Designing an antibody Fv against an unannotated Rhodoluna protein

Target sequence: MPEPFRISHVVKAPIGVVWNAWTREEELLQWWGPAGLEMSYCAADVKPGGKFHYLMTNEPDANETFEMWGAFDYLEVEPQQRIVFVNYFSDENGGKTRHSMNPDWPLEVKSILTFVEDGDQTLLHLEGAPINAAPHEEELYFQNLESMRIGFGGTFAQLDEHLANALEN

Starting Fv: VH: EVQLVQSGAEVKKPGASVKVSCKASGYDITRHRNHWVRQAPGQGLEWIGGINLRKKRIVYRRKFQGRVTMTADTSTSTVYMELSSLRSEDTAVYYCARIKTLSSSDVWGQGTLVTVSS VL: DVQVTQSPSSLSASVGDRVTITCRSSQSVDNLFVPDALSWYLHKPGKAPQLLIYEASKRASGVPDRFSGSGSGTDFTLTISSLQPEDFATYYCMQYYANQYTFGQGTKVEIK

This is the structural model for those sequences.
Amino acid sequence: MPEPFRISHVVKAPIGVVWNAWTREEELLQWWGPAGLEMSYCAADVKPGGKFHYLMTNEPDANETFEMWGAFDYLEVEPQQRIVFVNYFSDENGGKTRHSMNPDWPLEVKSILTFVEDGDQTLLHLEGAPINAAPHEEELYFQNLESMRIGFGGTFAQLDEHLANALEN
Amino acid sequence: EVQLVQSGAEVKKPGASVKVSCKASGYDITRHRNHWVRQAPGQGLEWIGGINLRKKRIVYRRKFQGRVTMTADTSTSTVYMELSSLRSEDTAVYYCARIKTLSSSDVWGQGTLVTVSS
Amino acid sequence: DVQVTQSPSSLSASVGDRVTITCRSSQSVDNLFVPDALSWYLHKPGKAPQLLIYEASKRASGVPDRFSGSGSGTDFTLTISSLQPEDFATYYCMQYYANQYTFGQGTKVEIK
């Protein structure tokens, strides 16, 4: 059995601030997603049974738009400790879809996000694994762990920028 | 038509500051990222930093951190880059640009020559 | 900081030659769900930089089909299939990662 995807990141902010960045709709709107994309739609209800549904686009422009819909279904939300969710690509109505660039990517990934207080900083641990996936979908997932680390590296840079600039303003 | 028009050439002494303006037309500066890039004589292009007014975010290249300040005046659709504690190696042409990731086009200003000499 | 290195730093070529320029980054931009944020620019003295290639392999608006880009991850290539007189210039790759842009040091293409 392959080990799950794992990544850790040190956020230079207190745990309460980092918790709010992951659990408030107005926060997620500002930073979530791949580096270089901006969130054009955000609806988030971060509680057990709640959903985060979003649209990522390149910067708003009538001439060219790259679009990527996604969602989280929340399973556990333990204040300043842990969030467990199922993440997937979605349609505009929040239904689960396959990504056109990688149609064999697992439809559903279960993720565990852990918050650990470290002085004035916060350590994030993210763990993920496919669920309800066919063997070839699992194979694609586990063959691409490094690409996922690179992608999350960009996303965490957006979190860091958001917290550094938004707190000062 | 999207355009970026920059302020004119400047001559400064070492230790001074310079503030270059970039007036945007044809788009809303509060909805896009604006960037500054320079080229010193005989050198390559160098990204200095960028400002995203919608998200109130500014990112500076580490080399310039502490010496560069980027600001904007939305009432005049103008972005600014100020570089302080000037040295002779800061002599360069400074460009403002709207660079958009995953896009088939971008928009550049005409460039502003800043000369730092005693 | 991300380091981006181009090779060669300069080259001499004749009109009609095939030219290949490489770009290597210390940071992979490989992403399964978002196209690669790697661009190529042409720059001539006294002019603003001109976008040639975006998303590693797509030609920008108005760019002739003799220009092509390829590669992924950390290694990328710009190819000019048949060099024209207007193509003598300096070429830059530019990578976007972690909210920063990084240019390569440039490759000067000179007439032989």
């Amino acid at each position: 059995m392959p080990e799950p995807f794992r990544i850790s990141h040190v956020v230079k902010a207190p745990i309460g601030v980092v918790w709010n960045a992951w659990t408030r709709e107005e926060e997620l709107l500002q930073w979530w997603g791949p580096a270089g994309l901006e969130m054009s739609y955000c609806a988030a209800d971060v509680k057990p049974g709640g959903k985060f549904h979003y649209l990522m686009t390149n910067e708003p422009d009538a001439n060219e738009t790259f679009e990527m819909w996604g969602a989280f279904d929340y399973l556990e939300v333990e204040p300043q400790q842990r969030i467990v969710f199922v993440n997937y690509f979605s349609d505009e109505n929040g239904g689960k879809t396959r990504h056109s660039m990688n149609p064999d990517w697992p439809l559903e990934v279960k993720s565990i996000l852990t918050f650990v207080e470290d002085g004035d900083q916060t350590l994030l641990h993210l763990e993920g694994a496919p669920i309800n996936a066919a063997p070839h979908e699992e194979e694609l997932y586990f063959q691409n762990l490094e690409s996922m680390r690179i992608g999350f590296g960009g996303t965490f840079a957006q979190l860091d920028e958001h917290l550094a600039n938004a707190l000062e303003n | 038509e999207v355009q970026l028009v920059q302020s004119g050439a400047e001559v400064k002494k070492p230790g001074a500051s310079v503030k270059v303006s970039c007036k945007a037309s044809g788009y809303d500066i509060t909805r896009h990222r604006n960037h500054w890039v320079r080229q010193a004589p005989g050198q390559g292009l160098e990204w200095i930093g960028g400002i995203n007014l919608r998200k109130k975010r500014i990112v500076y290249r580490r080399k310039f951190q502490g010496r560069v300040t980027m600001t904007a005046d939305t009432s005049t659709s103008t972005v600014y880059m100020e570089l302080s504690s000037l040295r002779s190696e800061d002599t360069a042409v400074y460009y403002c640009a709207r660079i958009k990731t995953l896009s088939s086009s971008d928009v550049w200003g005409q460039g502003t020559l800043v000369t730092v000499s005693s | 900081d991300v380091q981006v290195t181009q090779s060669p730093s300069s080259l001499s070529a004749s009109v009609g030659d095939r030219v290949t320029i490489t770009c290597r980054s210390s940071q992979s931009v490989d992403n399964l769900f978002v196209p690669d944020a790697l661009s190529w620019y042409l720059h001539k003295p006294g002019k603003a930089p001109q976008l040639l290639i975006y998303e590693a392999s797509k030609r920008a608006s108005g760019v002739p089909d003799r220009f092509s880009g390829s590669g992924s991850g950390t290694d990328f290539t710009l190819t000019i299939s048949s060099l024209q007189p207007e193509d003598f210039a300096t070429y830059y790759c530019m990578q976007y990662y972690a909210n920063q842009y990084t240019f390569g040091q440039g490759t000067k293409v000179e007439i032989k």

The site on this Rhodoluna protein includes an acidic stretch (Glu38, Glu59, Asp61, Glu64), a loop of small residues (Pro34 to Gly36), an aromatic patch (Phe66, Phe89, His99, Trp105) and a helical face from Asn144 to Asn165. Antibody residues are labelled heavy-chain or light-chain; all others belong to the target. Numbering runs sequentially along each chain. Every interface and binding change here is computed, not measured.

1. Problem: Heavy-chain Arg31 rests on Pro60, heavy-chain Lys100 forms a salt bridge with Asp61, and heavy-chain Thr101 and light-chain Tyr97 hydrogen-bond to the backbones of Gly36 and Ile150, respectively. What follows from heavy-chain R31K, K100S and T101S with light-chain Y97H? Solution: The swaps are predicted to be neutral, and the starting design stays. The salt bridge and both hydrogen bonds disappear, while heavy-chain Leu102 gains packing on Asn58 and light-chain Val34 on Leu37. Those gains may offset the losses.

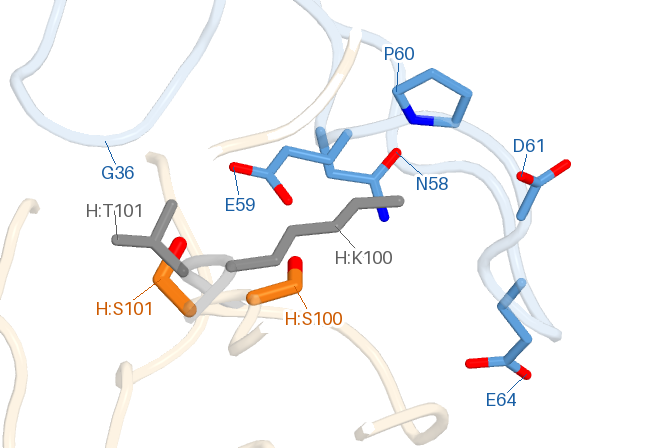
Heavy-chain K100S and T101S near Gly36, Glu59 and Asp61, with old side chains gray, new ones orange and target residues blue. Throughout, dashed lines are the polar contacts of just the one model drawn; only those that persist from model to model count as bonds in the text.

2. Problem: Light-chain Phe33 lies against Phe89, His99 and Trp105, light-chain Pro35 against Phe66 and Met101, and light-chain Tyr97 against Ile150. How do light-chain F33T, P35A and Y97T fare? Solution: Predicted binding is far weaker, and the swaps are dropped. No reliable complex emerges. The smaller side chains plausibly cover the aromatic patch poorly, though no single swap can be blamed.

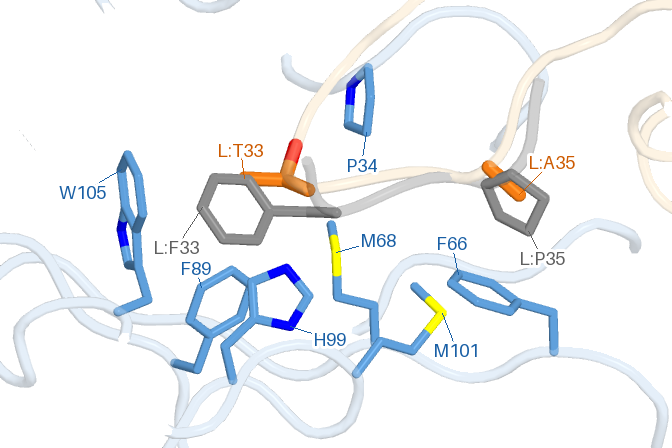
Light-chain F33T and P35A beside Phe66, Phe89 and Trp105.

3. Problem: Heavy-chain Arg54 and light-chain Ala98 only graze the target, heavy-chain Arg57 hydrogen-bonds to the Gln30 backbone, and light-chain Asp30 bonds to Ser147. What do heavy-chain R54I and R57I with light-chain D30Y and A98K do? Solution: Predicted binding is about the same, so none is kept. Heavy-chain Ile54 meets Pro60, light-chain Tyr30 meets Ser147, and light-chain Lys98 reaches Gly153 and Ala157. New packing seems to balance the lost hydrogen bonds.

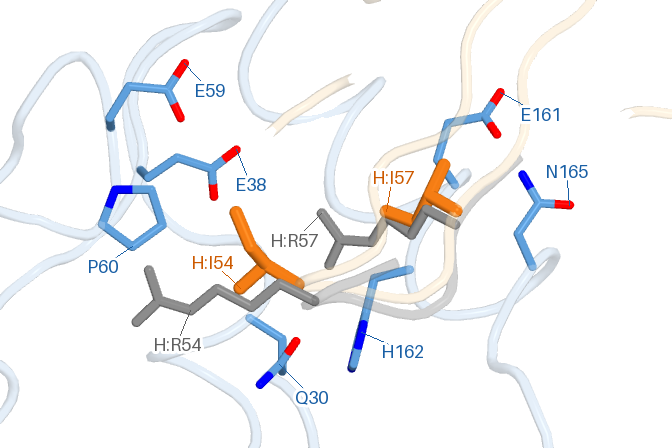
Heavy-chain R57I and R54I with Gln30, Pro60 and Asn165.

4. Problem: Heavy-chain Ser104 hydrogen-bonds to Glu64. Light-chain Leu32 touches Trp105, light-chain Pro35 touches Phe66, and light-chain Ala98 brushes Ala157. What happens with heavy-chain S104Y and light-chain L32I, P35G and A98P? Solution: This variant is expected to be a far weaker binder and is discarded. Its placement is too uncertain to assign contacts. Removing one proline and adding another may distort the light-chain loops, since proline restricts backbone shape while glycine frees it.

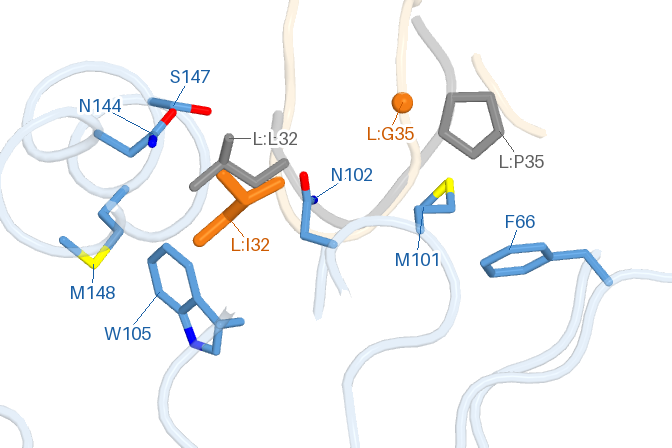
Light-chain L32I and P35G near Phe66, Trp105 and Ser147.

5. Problem: Heavy-chain Asn52 hydrogen-bonds to Glu38, and heavy-chain Ser103 skims Glu64. Light-chain Phe33 covers the aromatic patch, and light-chain Val34 rests on Pro34. What comes of heavy-chain N52K and S103K with light-chain F33K and V34D? Solution: The set is predicted to be strongly deleterious and is rejected. There is no dependable structure to inspect, but burying charges against nonpolar surface is a likely cost.

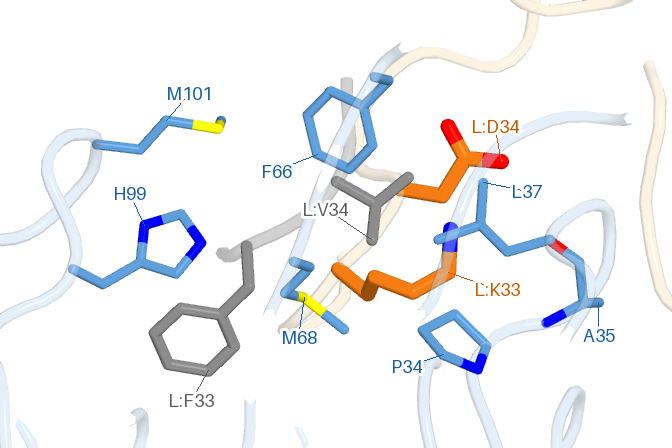
Light-chain F33K and V34D, laid onto the earlier design's pose, near Pro34, Phe66 and His99.

6. Problem: Heavy-chain Arg31 lies on Pro60, and heavy-chain Ile58 hardly reaches Asn165. What is the effect of heavy-chain R31S and I58K? Solution: Predicted binding is stronger, making this the best design so far. The backbone of heavy-chain Lys58 hydrogen-bonds to Asn165, and heavy-chain Arg57 gains a bond to Gln158. Heavy-chain Ser31 keeps little contact with Pro60, and some contacts elsewhere lapse. A better hold on the helix may outweigh these losses.

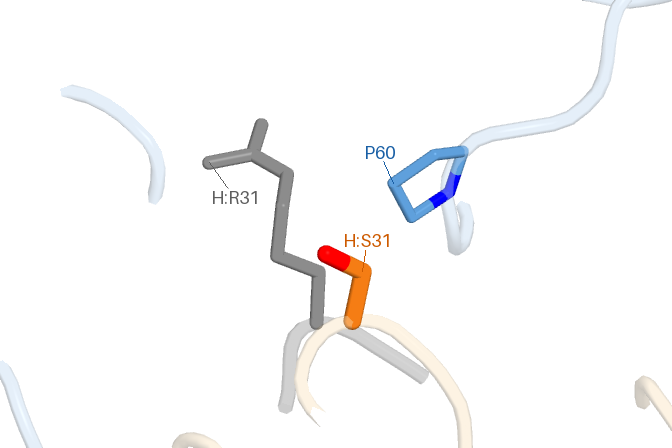
Heavy-chain R31S beside Pro60.

7. Problem: Heavy-chain Lys58 bonds to Asn165, while heavy-chain Ser104 now only grazes Glu64, light-chain Asp30 Ser147, and light-chain Ala98 Gly154. How do heavy-chain K58Y and S104H with light-chain D30I and A98L perform? Solution: Predicted binding is much weaker than for the best design so far, which stays. The variant cannot be placed with confidence. Added bulk might crowd the interface, but the contacts do not reveal the cause.

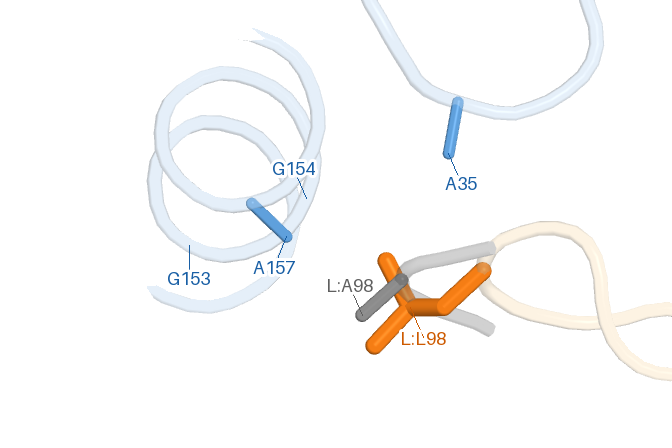
Light-chain A98L near Ala35, Gly154 and Ala157.

8. Problem: Heavy-chain Arg57 and light-chain Asn99 both hydrogen-bond to Gln158 and lean on Glu161, and light-chain Tyr97 holds Ile150. What results from heavy-chain R57E with light-chain Y97Q and N99H? Solution: The swaps are predicted to be deleterious and are left behind. Heavy-chain Glu57 puts a negative charge beside Glu161, light-chain Gln97 has no lasting contact, and light-chain His99 packs without the former hydrogen bonds. Charge repulsion probably contributes.

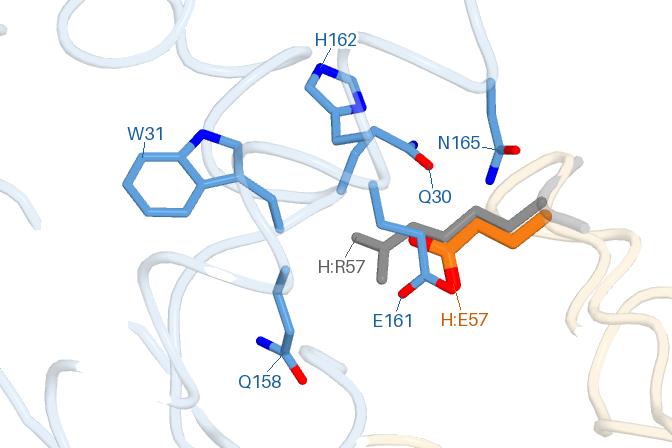
Heavy-chain R57E with Gln30, Gln158 and Glu161.

9. Problem: Heavy-chain Lys56 and Ser104 lightly touch Asn165 and Glu64, respectively, and light-chain Phe33 contacts Phe89, His99 and Trp105. What do heavy-chain K56S and S104K with light-chain F33W change? Solution: Predicted binding holds roughly level, and the swaps are not adopted. Light-chain Trp33 keeps Phe89 but trades its other partners for Pro34, Met68, Gly151 and Phe152. This region apparently accommodates a larger aromatic ring.

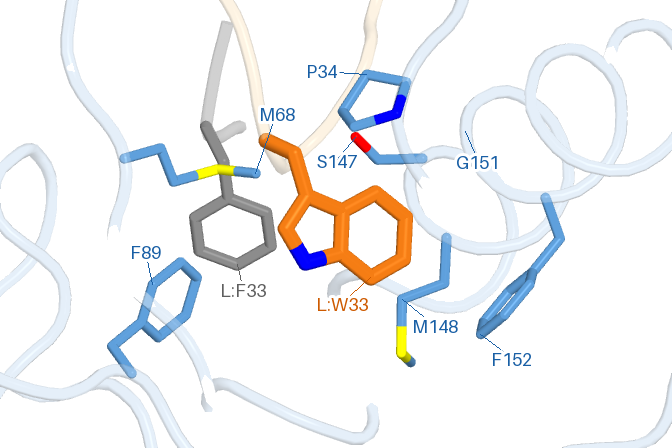
Light-chain F33W among Pro34, Met68, Phe89 and Phe152.

10. Problem: Heavy-chain Lys100 pairs with Asp61, light-chain Leu32 lies against Trp105, Asn144 and Ser147, and light-chain Ala98 skims the helix. What follows from heavy-chain K100P with light-chain L32I and A98E? Solution: The variant is expected to be a stronger binder and becomes the best design so far. Light-chain Ile32 adds a backbone hydrogen bond to Ser147, and light-chain Glu98 settles against Gly153 and Ala157. Heavy-chain Pro100 makes no persistent contact, yet heavy-chain Leu102 and Ser103 gain packing on Leu37 and Asp61. Proline may shape that loop favorably, though its contribution is not isolated.

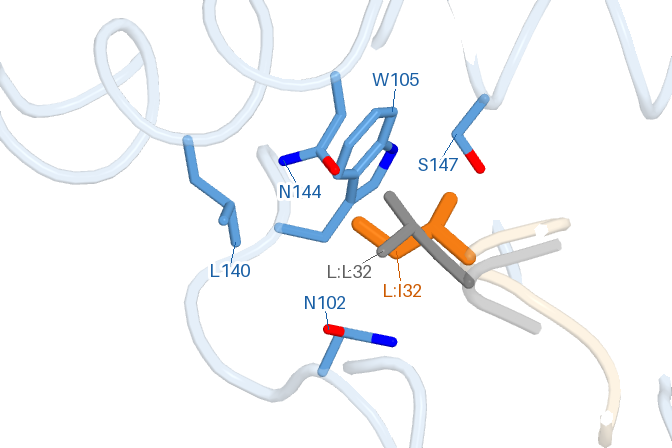
Light-chain L32I with Asn102, Trp105, Asn144 and Ser147.

11. Problem: Heavy-chain Leu102 touches Leu37 and bonds through its backbone to Asn58, as light-chain Asp30 does to Ser147. How do heavy-chain L102I and light-chain D30S fare? Solution: The pair is predicted to be neutral and is not kept. Heavy-chain Ile102 adds packing on Asn58, Glu64 and Phe66, while light-chain Ser30 loses the Ser147 bond. These modest changes may cancel out.

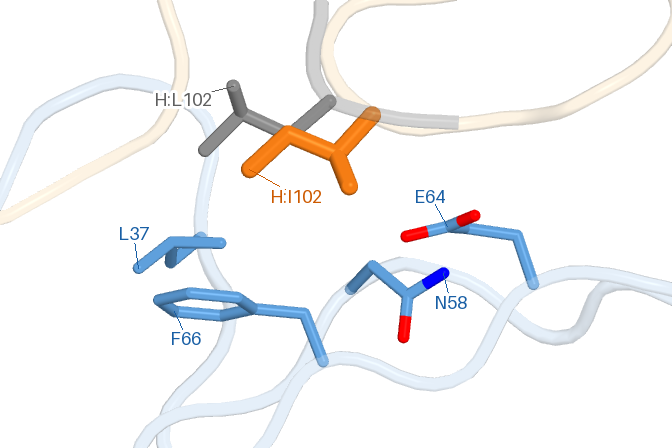
Heavy-chain L102I among Leu37, Asn58, Glu64 and Phe66.

12. Problem: Heavy-chain Lys55 hydrogen-bonds to the Gln30 backbone and heavy-chain Ser104 to Asp61, while heavy-chain Arg54 and Ser105 make only glancing contact. What happens with heavy-chain R54Y, K55P, S104D and S105D? Solution: Predicted binding is far weaker, so the best design so far stands. Those hydrogen bonds vanish, although heavy-chain Asp104 finds Asn63. Removing two positive charges and adding two negative ones probably suits this acidic surface badly.

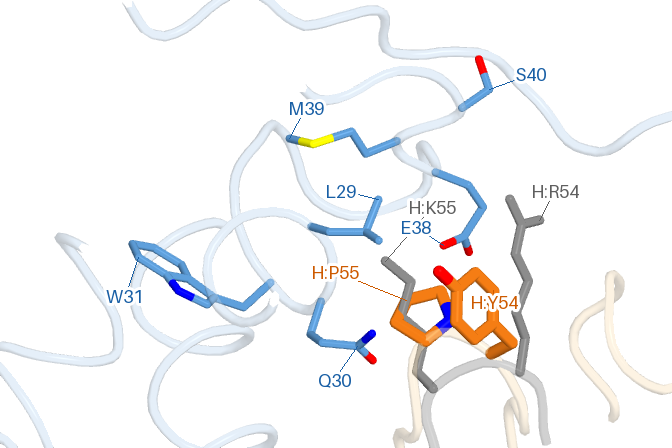
Heavy-chain K55P and R54Y near Leu29, Gln30 and Glu38.

13. Problem: Heavy-chain Pro100 has no regular target partner, and light-chain Ser28 just reaches Ile150. What comes of heavy-chain P100K with light-chain S28W? Solution: A much weaker binder is expected, and neither swap is retained. The Asp61 salt bridge returns, but heavy-chain His32, Leu102 and Ser103 lose the packing gained in trial 10. Light-chain Trp28 remains peripheral. This suggests loop shape matters more than the salt bridge, although the tryptophan could share the blame.

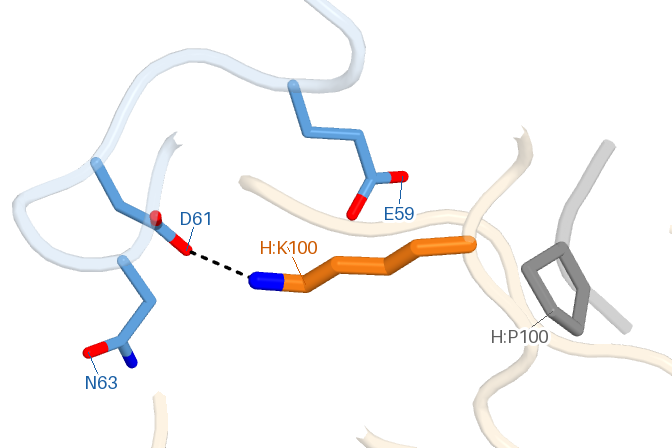
Heavy-chain P100K with Glu59, Asp61 and Asn63.

14. Problem: Heavy-chain Asn52 now only brushes Glu38. Light-chain Asp30 bonds to Ser147, light-chain Asn31 grazes Ser147 and Gly151, and light-chain Ala37 has no consistent contact. What do heavy-chain N52K and light-chain D30S, N31Y and A37R do? Solution: Together they are predicted to be beneficial and are carried forward. Heavy-chain Lys52 forms salt bridges with Glu38 and Glu59, light-chain Tyr31 lies against Pro34, Ser147 and Gly151, and light-chain Arg37 hydrogen-bonds to the Ala35 backbone. Charge pairing and added packing likely outweigh the bond lost at light-chain Ser30. Heavy-chain N52K also appears in trial 5, hinting that its companions cause that setback.

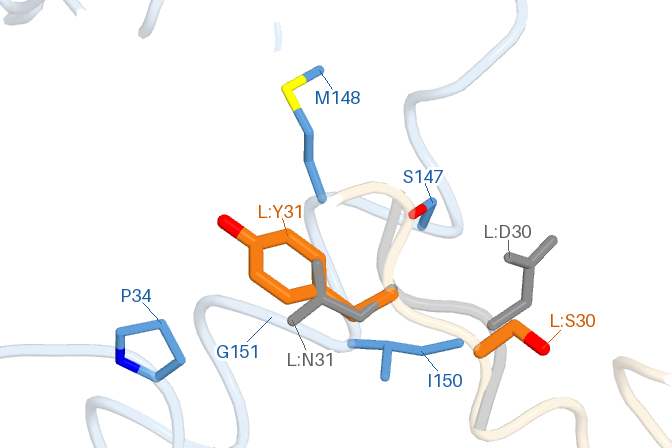
Light-chain N31Y and D30S near Pro34, Ser147 and Gly151.

The overall best design comes from trial 14, and its predicted binding is far stronger than the starting design's. It carries heavy-chain R31S, N52K, I58K and K100P, and light-chain D30S, N31Y, L32I, A37R and A98E.

Final Fv: VH: EVQLVQSGAEVKKPGASVKVSCKASGYDITSHRNHWVRQAPGQGLEWIGGIKLRKKRKVYRRKFQGRVTMTADTSTSTVYMELSSLRSEDTAVYYCARIPTLSSSDVWGQGTLVTVSS VL: DVQVTQSPSSLSASVGDRVTITCRSSQSVSYIFVPDRLSWYLHKPGKAPQLLIYEASKRASGVPDRFSGSGSGTDFTLTISSLQPEDFATYYCMQYYENQYTFGQGTKVEIK

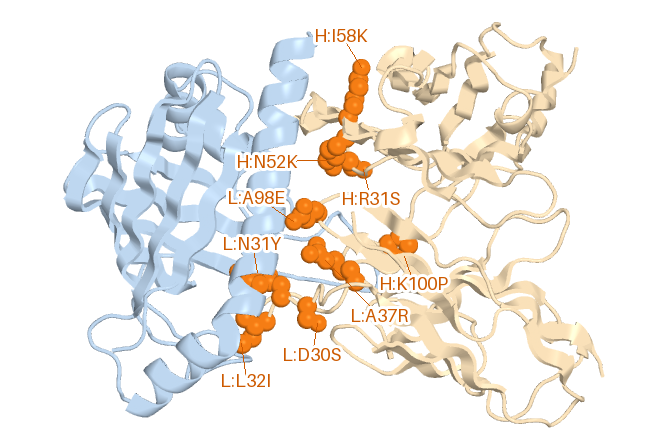
The final complex, with the target pale blue, the binder pale orange and side chains that differ from the start as orange spheres.

Against this target, the predictions favor positive side chains that reach its glutamates: heavy-chain Arg33 and Lys52 for Glu38 and Glu59, and heavy-chain Arg57 for Glu161. Heavy-chain position 100 appears to prefer proline, leaving heavy-chain Leu102 to meet Leu37 and Phe66, and heavy-chain Ser104 to hydrogen-bond with Asp61.

They also favor a largely nonpolar loop at light-chain positions 31 to 35, covering Pro34 and the aromatic patch: tyrosine, a branched aliphatic residue, an aromatic ring, valine and proline, in that order. Light-chain Glu98 and Asn99 supply packing and hydrogen bonding along the helix.

The predictions argue against shrinking or charging light-chain positions 33 to 35, and against acidic residues at heavy-chain positions 57, 104 and 105. Because every trial combines swaps, each single-position preference remains an inference.